Scientist: A tryptophan at the very end of the target chain marks this site, amid strands and loops. The target is a ChsH2 C-terminal OB-fold domain-containing protein from Desulfotruncus arcticus, and the binder is a nanobody, numbered sequentially along its chain.

Target: MNYLTCLKCEKCGKINMLPAIHCRNCGYGQLNEINFSEGALYSYTKIHVPPDGWNSTTPYIVGVIELEKGSLVSALYSGEKDALTVGNRVNLMLKDERLFFW

Starting nanobody: QVQLVESGGGLVQAGGSLRLSCAASGRTSDILVMAWFRQAPGKEREFVAAVTVPGPTLYADSVKGRFTISRDNAKNTVFLQMNSLKPEDTAVYYCAADSGPNLGRKPEDYDYWGQGTQVTVSS

A model of the two together, with the target as the first chain:
Amino acid sequence: MNYLTCLKCEKCGKINMLPAIHCRNCGYGQLNEINFSEGALYSYTKIHVPPDGWNSTTPYIVGVIELEKGSLVSALYSGEKDALTVGNRVNLMLKDERLFFW
Amino acid sequence: QVQLVESGGGLVQAGGSLRLSCAASGRTSDILVMAWFRQAPGKEREFVAAVTVPGPTLYADSVKGRFTISRDNAKNTVFLQMNSLKPEDTAVYYCAADSGPNLGRKPEDYDYWGQGTQVTVSS
């Protein structure tokens, strides 16, 4: 399955990334699995890597995706260049331990 | 360190179909996007279709509805199913690949290229 699996704190509701034993927000010790396959595009940054002898000079985009209000994750954009709109619903997929959105 | 080899080109009558294949070898774990471009004599290389995993597929307007790009789940092989071929589709078709995840429509968006395979559509 390609969902992003996270841990939701039973006490404060904050979403924690795996692995976690205690909530990073409040320290509570009861965290429940929750899965995400989409979110809202909160912001993004285009990253330019200058050529220095490497063969890849293509800029890439890292987006900040809101899973639930106040819970944000970073992901790599895998959609068409220049097709991003802040606020839009986006797909999320975990592939080979990297999180992608589009 | 990635090599791309196209196959499946040939001569076909207008209205016919062809299926192109592109096999990637070498450090293929670095490949996220694969695409097809084509170049007719005296023209610039133009985008045909692209696919990434995960992510959407893209098509040039001139082939949308007629061509289908797909990628083998065993990975490292991309296909282009070309239906309803027209004489205007005659070109050398190139496989391209990139390690970045974004889908690009320009040749400079892709770092790796194959040698090309000729497709000729007669009327």

How do they meet?

Colleague: The binder's CDR2 lies against that tryptophan, target W102, while CDR3 follows the target's S78 to K81 loop. Every structure and outcome here comes from a prediction, with no experiment behind it. Each trial edits the baseline, the best binder so far.

Scientist: What do L103→F and D111→G do in CDR3?

Colleague: They are predicted to be neutral. Phenylalanine keeps the backbone hydrogen bonds to target G79 and K81 and adds packing against E80. Glycine loses target S56, which binder D98 picks up. The baseline stays.

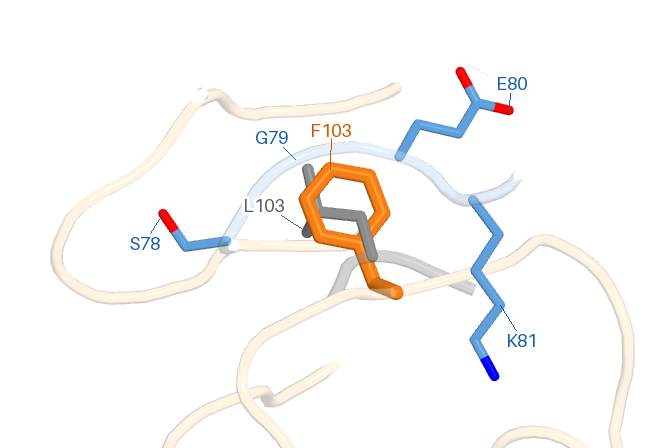
L103→F beside target S78 to K81, with the old side chain gray, the new one orange and target residues blue. Each close-up shows one of several predicted models, with close polar atoms joined by dashes; only those that persist from model to model count as bonds in the text.

Scientist: And G55→F with L103→V?

Colleague: That pair ranks far worse, with no reliable placement of the binder. Binder G55 sits just beside target S78 and W102, so a ring may not fit there, though the valine could also contribute.

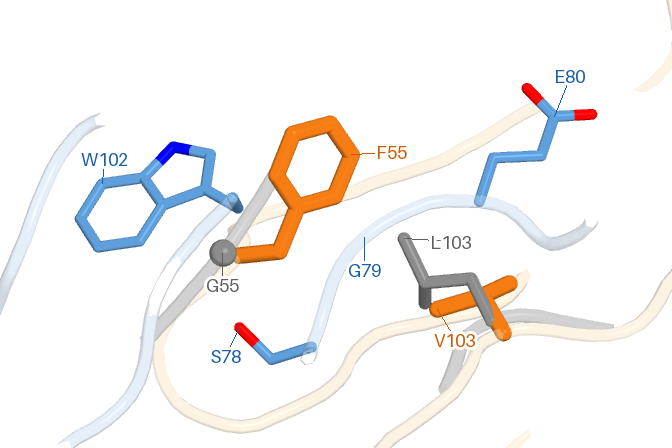
L103→V and G55→F with target S78, G79, E80 and W102.

Scientist: What about L32→Y, L58→V, L103→Y and G104→D?

Colleague: The ranking hardly moves, so none is kept. Binder Y32 hydrogen-bonds to target R98 and binder D104 meets target K81, but the shorter valine nearly loses target E80. Position 103 again keeps its backbone bonds, which need no particular side chain.

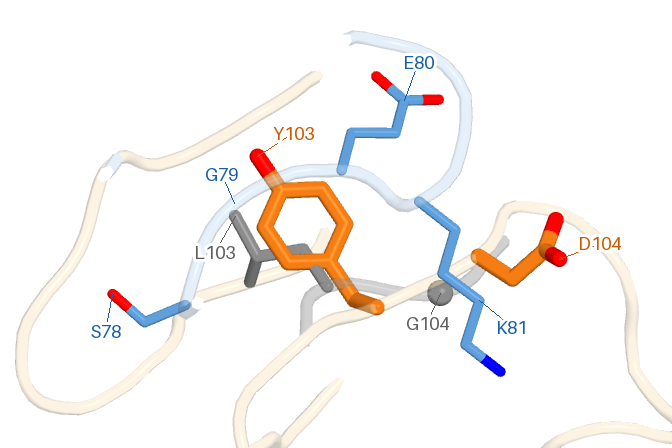
L103→Y and G104→D with target S78 to K81.

Scientist: How does N102→L fare alone?

Colleague: It ranks better and becomes the baseline. Asparagine hydrogen-bonds to the backbone of target Y77; leucine instead rests against that residue while still touching target K81. An aromatic ring and a lysine's hydrocarbon stem plausibly suit a nonpolar neighbor.

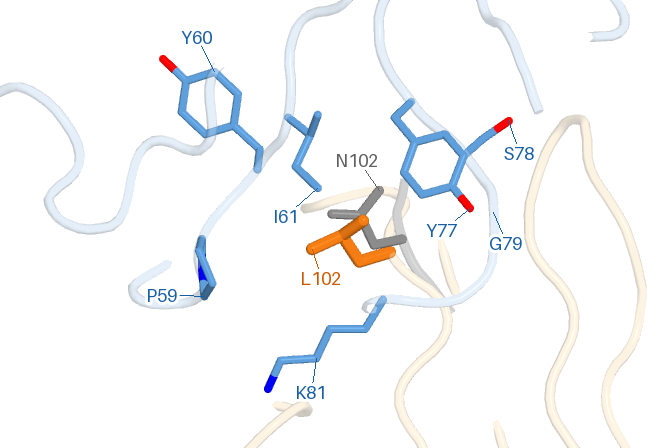
N102→L with target Y60, Y77, K81 and their neighbors.

Scientist: What happens with P101→D and D111→E?

Colleague: The calculation strongly disfavors them and finds no convincing complex. In the baseline, binder P101 lies against target L76, Y77 and S78, and binder D111 hydrogen-bonds to target T57. Burying a charge in the proline's place may be costly, but the edits aren't separated.

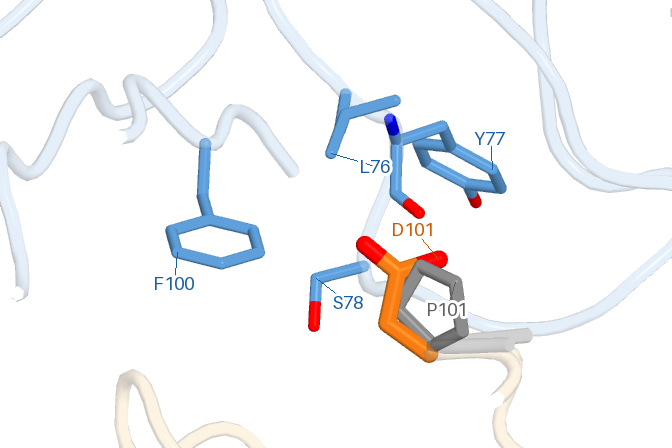
P101→D with target L76, Y77, S78 and F100.

Scientist: And Y110→K?

Colleague: It ranks far worse, leaving the binding arrangement uncertain. Binder Y110 has no consistent target contact, so contacts don't explain this. Perhaps the tyrosine supports the shape of CDR3.

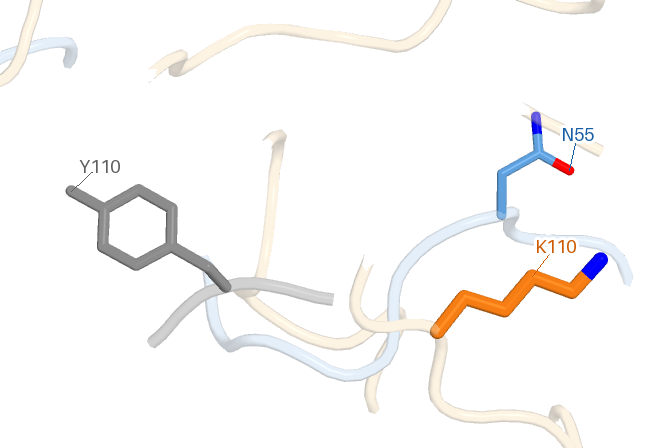
Y110→K laid onto the earlier design's pose, with target N55.

Scientist: What of P56→T, G100→S, L103→W and Y112→F?

Colleague: Together they are predicted to be deleterious. Binder S100 gains contacts with target T58 and P59, and binder W103 adds a hydrogen bond to target G79. However, binder position 56 loses that glycine, position 112 loses its faint contact with target N55, and binder P54 loses its backbone bond to target S78. New contacts alone don't ensure a better rank.

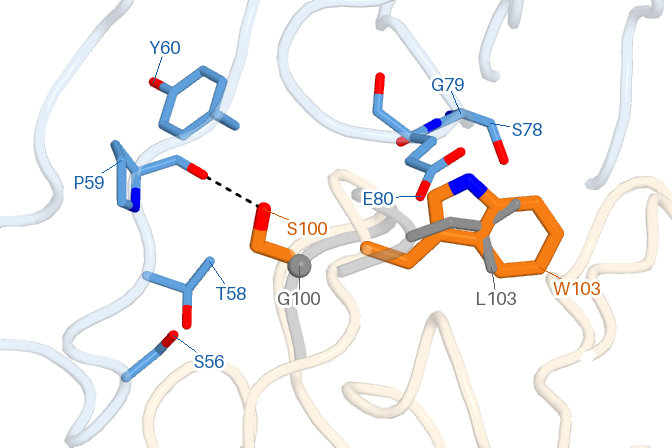
L103→W and G100→S with target residues including T58, P59, G79 and E80.

Scientist: How about D98→Q?

Colleague: It ranks about level, and the baseline stands. Aspartate hydrogen-bonds to target S56 and T58, whereas glutamine only grazes T58. Those bonds seem dispensable here, or are offset by binder L32 reaching target F100.

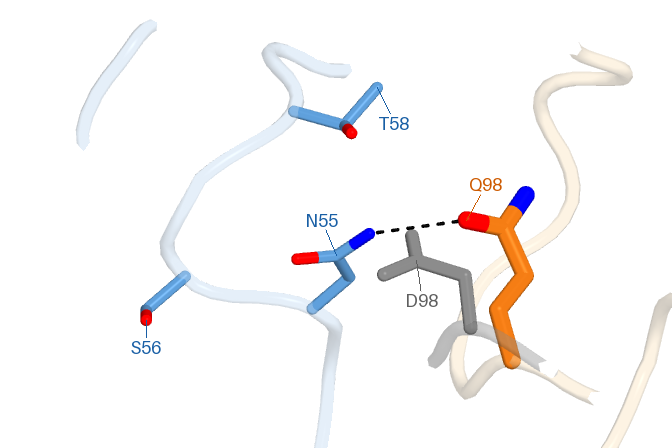
D98→Q with target N55, S56 and T58.

Scientist: What follows from P54→I, S99→R, L103→N and Y110→L?

Colleague: The design ranks far worse and has no dependable pose. The edits replace binder P54, which nestles among target M93, K95, F100 and W102, and binder S99, which bonds to the backbone of target S56. They also remove binder Y110 again, so several causes are possible.

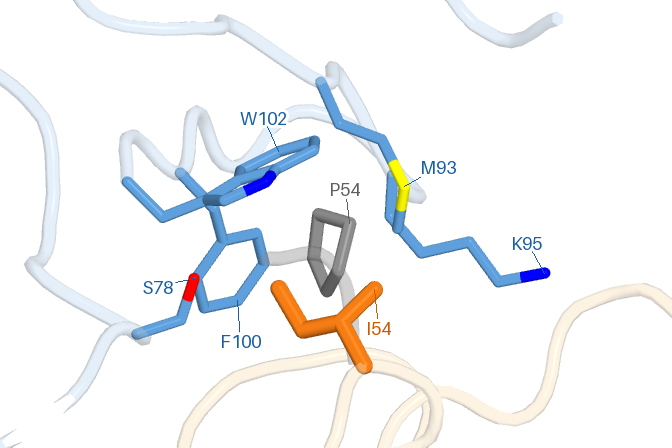
P54→I with target S78, M93, K95, F100 and W102.

Scientist: And D30→N with P101→V?

Colleague: That pair is disfavored. Binder position 30 loses its hydrogen bond to target N55, and valine touches target F100 where proline touches Y77. CDR2 also loses packing against target M93 and some against K95, suggesting that the branched side chain may shift the neighboring loop.

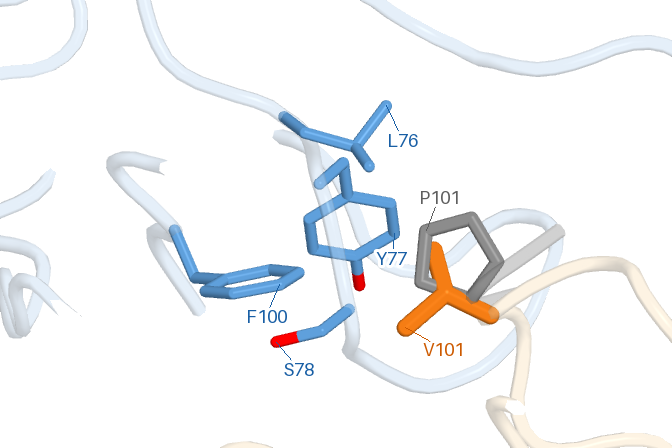
P101→V with target L76, S78 and F100.

Scientist: What about L58→F, L102→N, L103→D and E108→L?

Colleague: They are predicted to be strongly deleterious, and no clear docking emerges. The set undoes the favored leucine at binder position 102 and puts an aspartate near target E80, where like charges could repel. Neither effect is isolated in this trial.

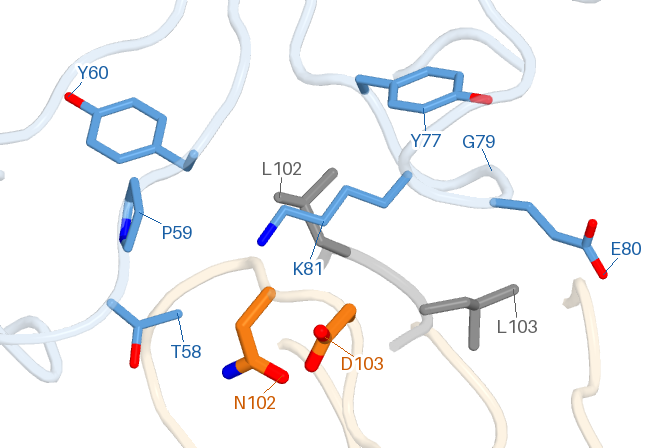
L102→N and L103→D with target residues including Y77, G79, E80 and K81.

Scientist: How do P54→T and L102→G fare?

Colleague: The calculation favors them, and both enter the baseline. Threonine hydrogen-bonds to target S78 and packs against it, while keeping target M93, F100 and W102. Its hydroxyl and methyl suit a spot where a serine borders nonpolar side chains. Glycine gives up most of the leucine's packing, so threonine is the likelier source of the gain, though no trial separates them.

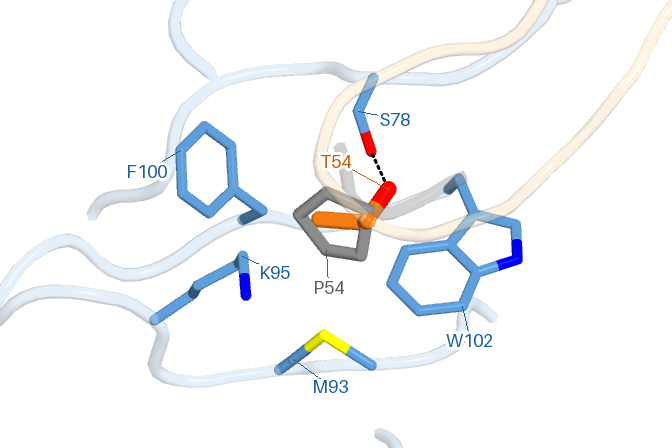
P54→T with target S78, M93, K95, F100 and W102.

Scientist: And K106→S with D111→Y?

Colleague: This ranks worse. Binder position 106 has no lasting target contact either way. Tyrosine at 111 trades hydrogen bonds to target S56 and T57 for packing against N55 and T57, and binder D98 switches from target T58 to S56. Losing the aspartate's bonds may be the cost in this setting.

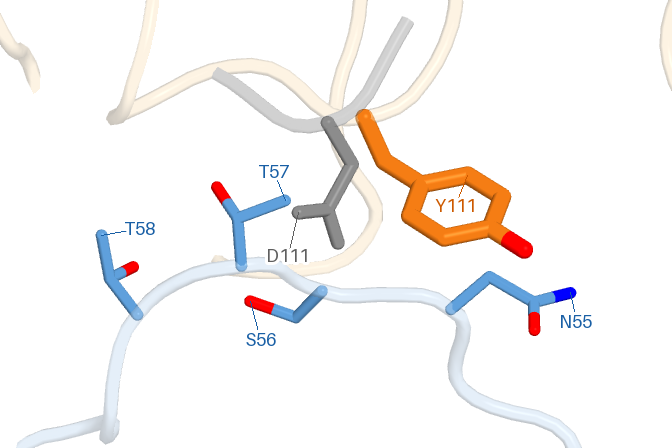
D111→Y with target N55 to T58.

Scientist: What does D30→N do by itself?

Colleague: It is predicted to be neutral and isn't kept. Asparagine reaches target W54, where the baseline's aspartate has no stable contact. That points toward P101→V as the trouble in their earlier pairing, although the baseline has since changed.

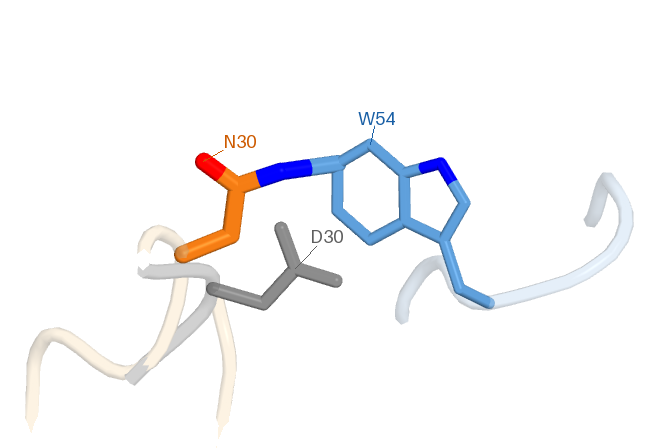
D30→N with target W54.

Scientist: What about T52→Y and G104→L?

Colleague: They rank far worse, without a trustworthy pose. In the baseline, binder T52 lies against target S78 and binder G104 brushes target K81. Both edits add bulk, so crowding is plausible, though position 104 accepts aspartate in an earlier combination.

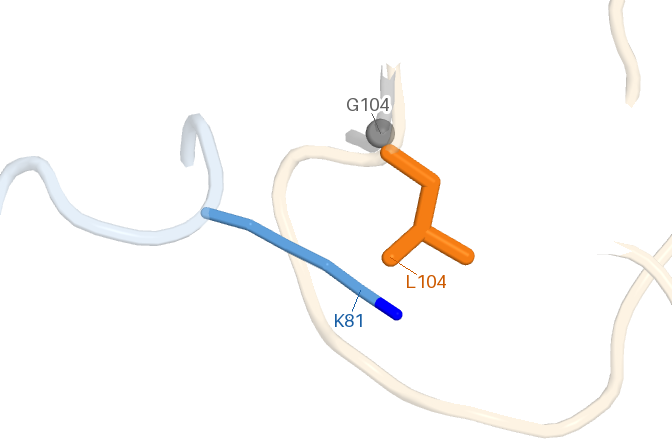
G104→L laid onto the earlier design's pose, with target K81.

Scientist: And L32→T with L58→R?

Colleague: The pair is strongly disfavored, and the binder's position is unresolved. Binder L32 and L58 normally lean on target R98 and E80, respectively. Arginine might seem a natural partner for glutamate, but packing against these charged residues' hydrocarbon stems may matter more.

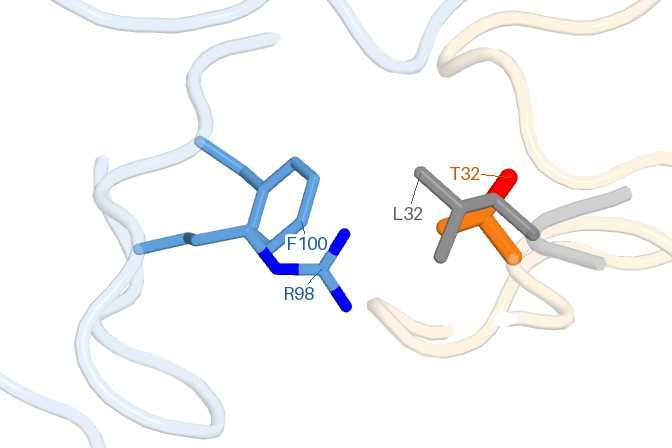
L32→T with target R98 and F100.

Scientist: How about L32→I, T54→P, L58→K and D98→G?

Colleague: That design ranks far worse, with no credible complex to inspect. It removes the threonine's contacts and binder D98's bond to target T58. Like the previous trial, it changes binder L32 and puts a positive charge at 58, so those two suspects remain entangled.

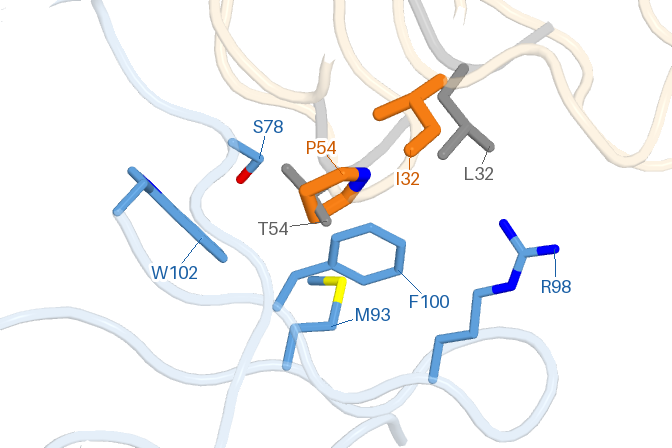
T54→P and L32→I with target S78, M93, R98, F100 and W102.

Scientist: What do D30→N, G100→P, G102→L and D111→Y do?

Colleague: They are predicted to be beneficial, and all are carried forward. Binder P100 lies against target W54, S56, T58, P59 and Y60, where glycine has no steady contact; its ring may both fill space and stiffen CDR3. Binder L102 regains target Y77 and K81. Binder N30 touches target W54 and bonds to the backbone of G53, while binder Y111 swaps hydrogen bonds for packing against target N55 and S56. The salt bridge from binder R105 to target E80 is lost.

No single edit can take the credit. D30→N is neutral alone and D111→Y belongs to an earlier disfavored pair, so they may depend on context or simply be passengers.

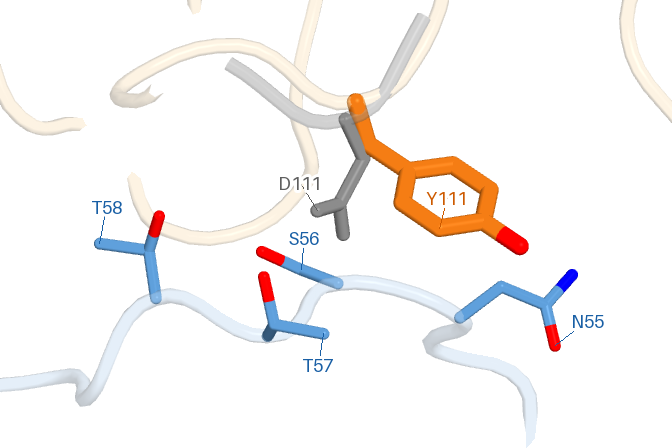
D111→Y with target N55, S56, T57 and T58.

Scientist: Which design is best overall?

Colleague: This one, which ranks far better than the start and has a confidently predicted interface. Its net edits are D30→N, P54→T, G100→P, N102→L and D111→Y.

Final nanobody: QVQLVESGGGLVQAGGSLRLSCAASGRTSNILVMAWFRQAPGKEREFVAAVTVTGPTLYADSVKGRFTISRDNAKNTVFLQMNSLKPEDTAVYYCAADSPPLLGRKPEDYYYWGQGTQVTVSS

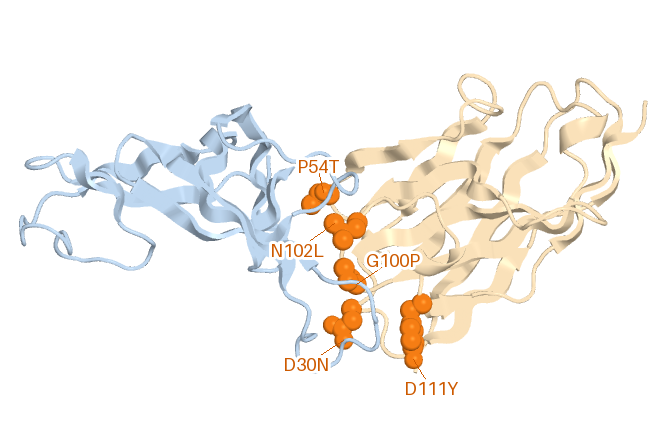
The final complex, with the target pale blue, the binder pale orange and side chains that differ from the start as orange spheres.

Scientist: So what does this target want from a binder?

Colleague: The predictions favor a compact CDR2, with threonine at 54 bonding to target S78 and packing against M93, F100 and W102. In CDR3, they favor prolines at 100 and 101, against the target's W54 to Y60 stretch and its L76 and S78, respectively. Leucine at binder 102 suits target Y77 and K81 better than asparagine does. Binder 103 holds target G79 and K81 through its backbone and appears to accept leucine, phenylalanine or tyrosine.

The clearest thing to avoid is lysine in place of binder Y110, despite its lack of steady target contact. With less certainty, because the edits come in groups, the predictions disfavor large rings at binder 52 and 55, positive charge at 58, aspartate or valine at 101, and aspartate at 103.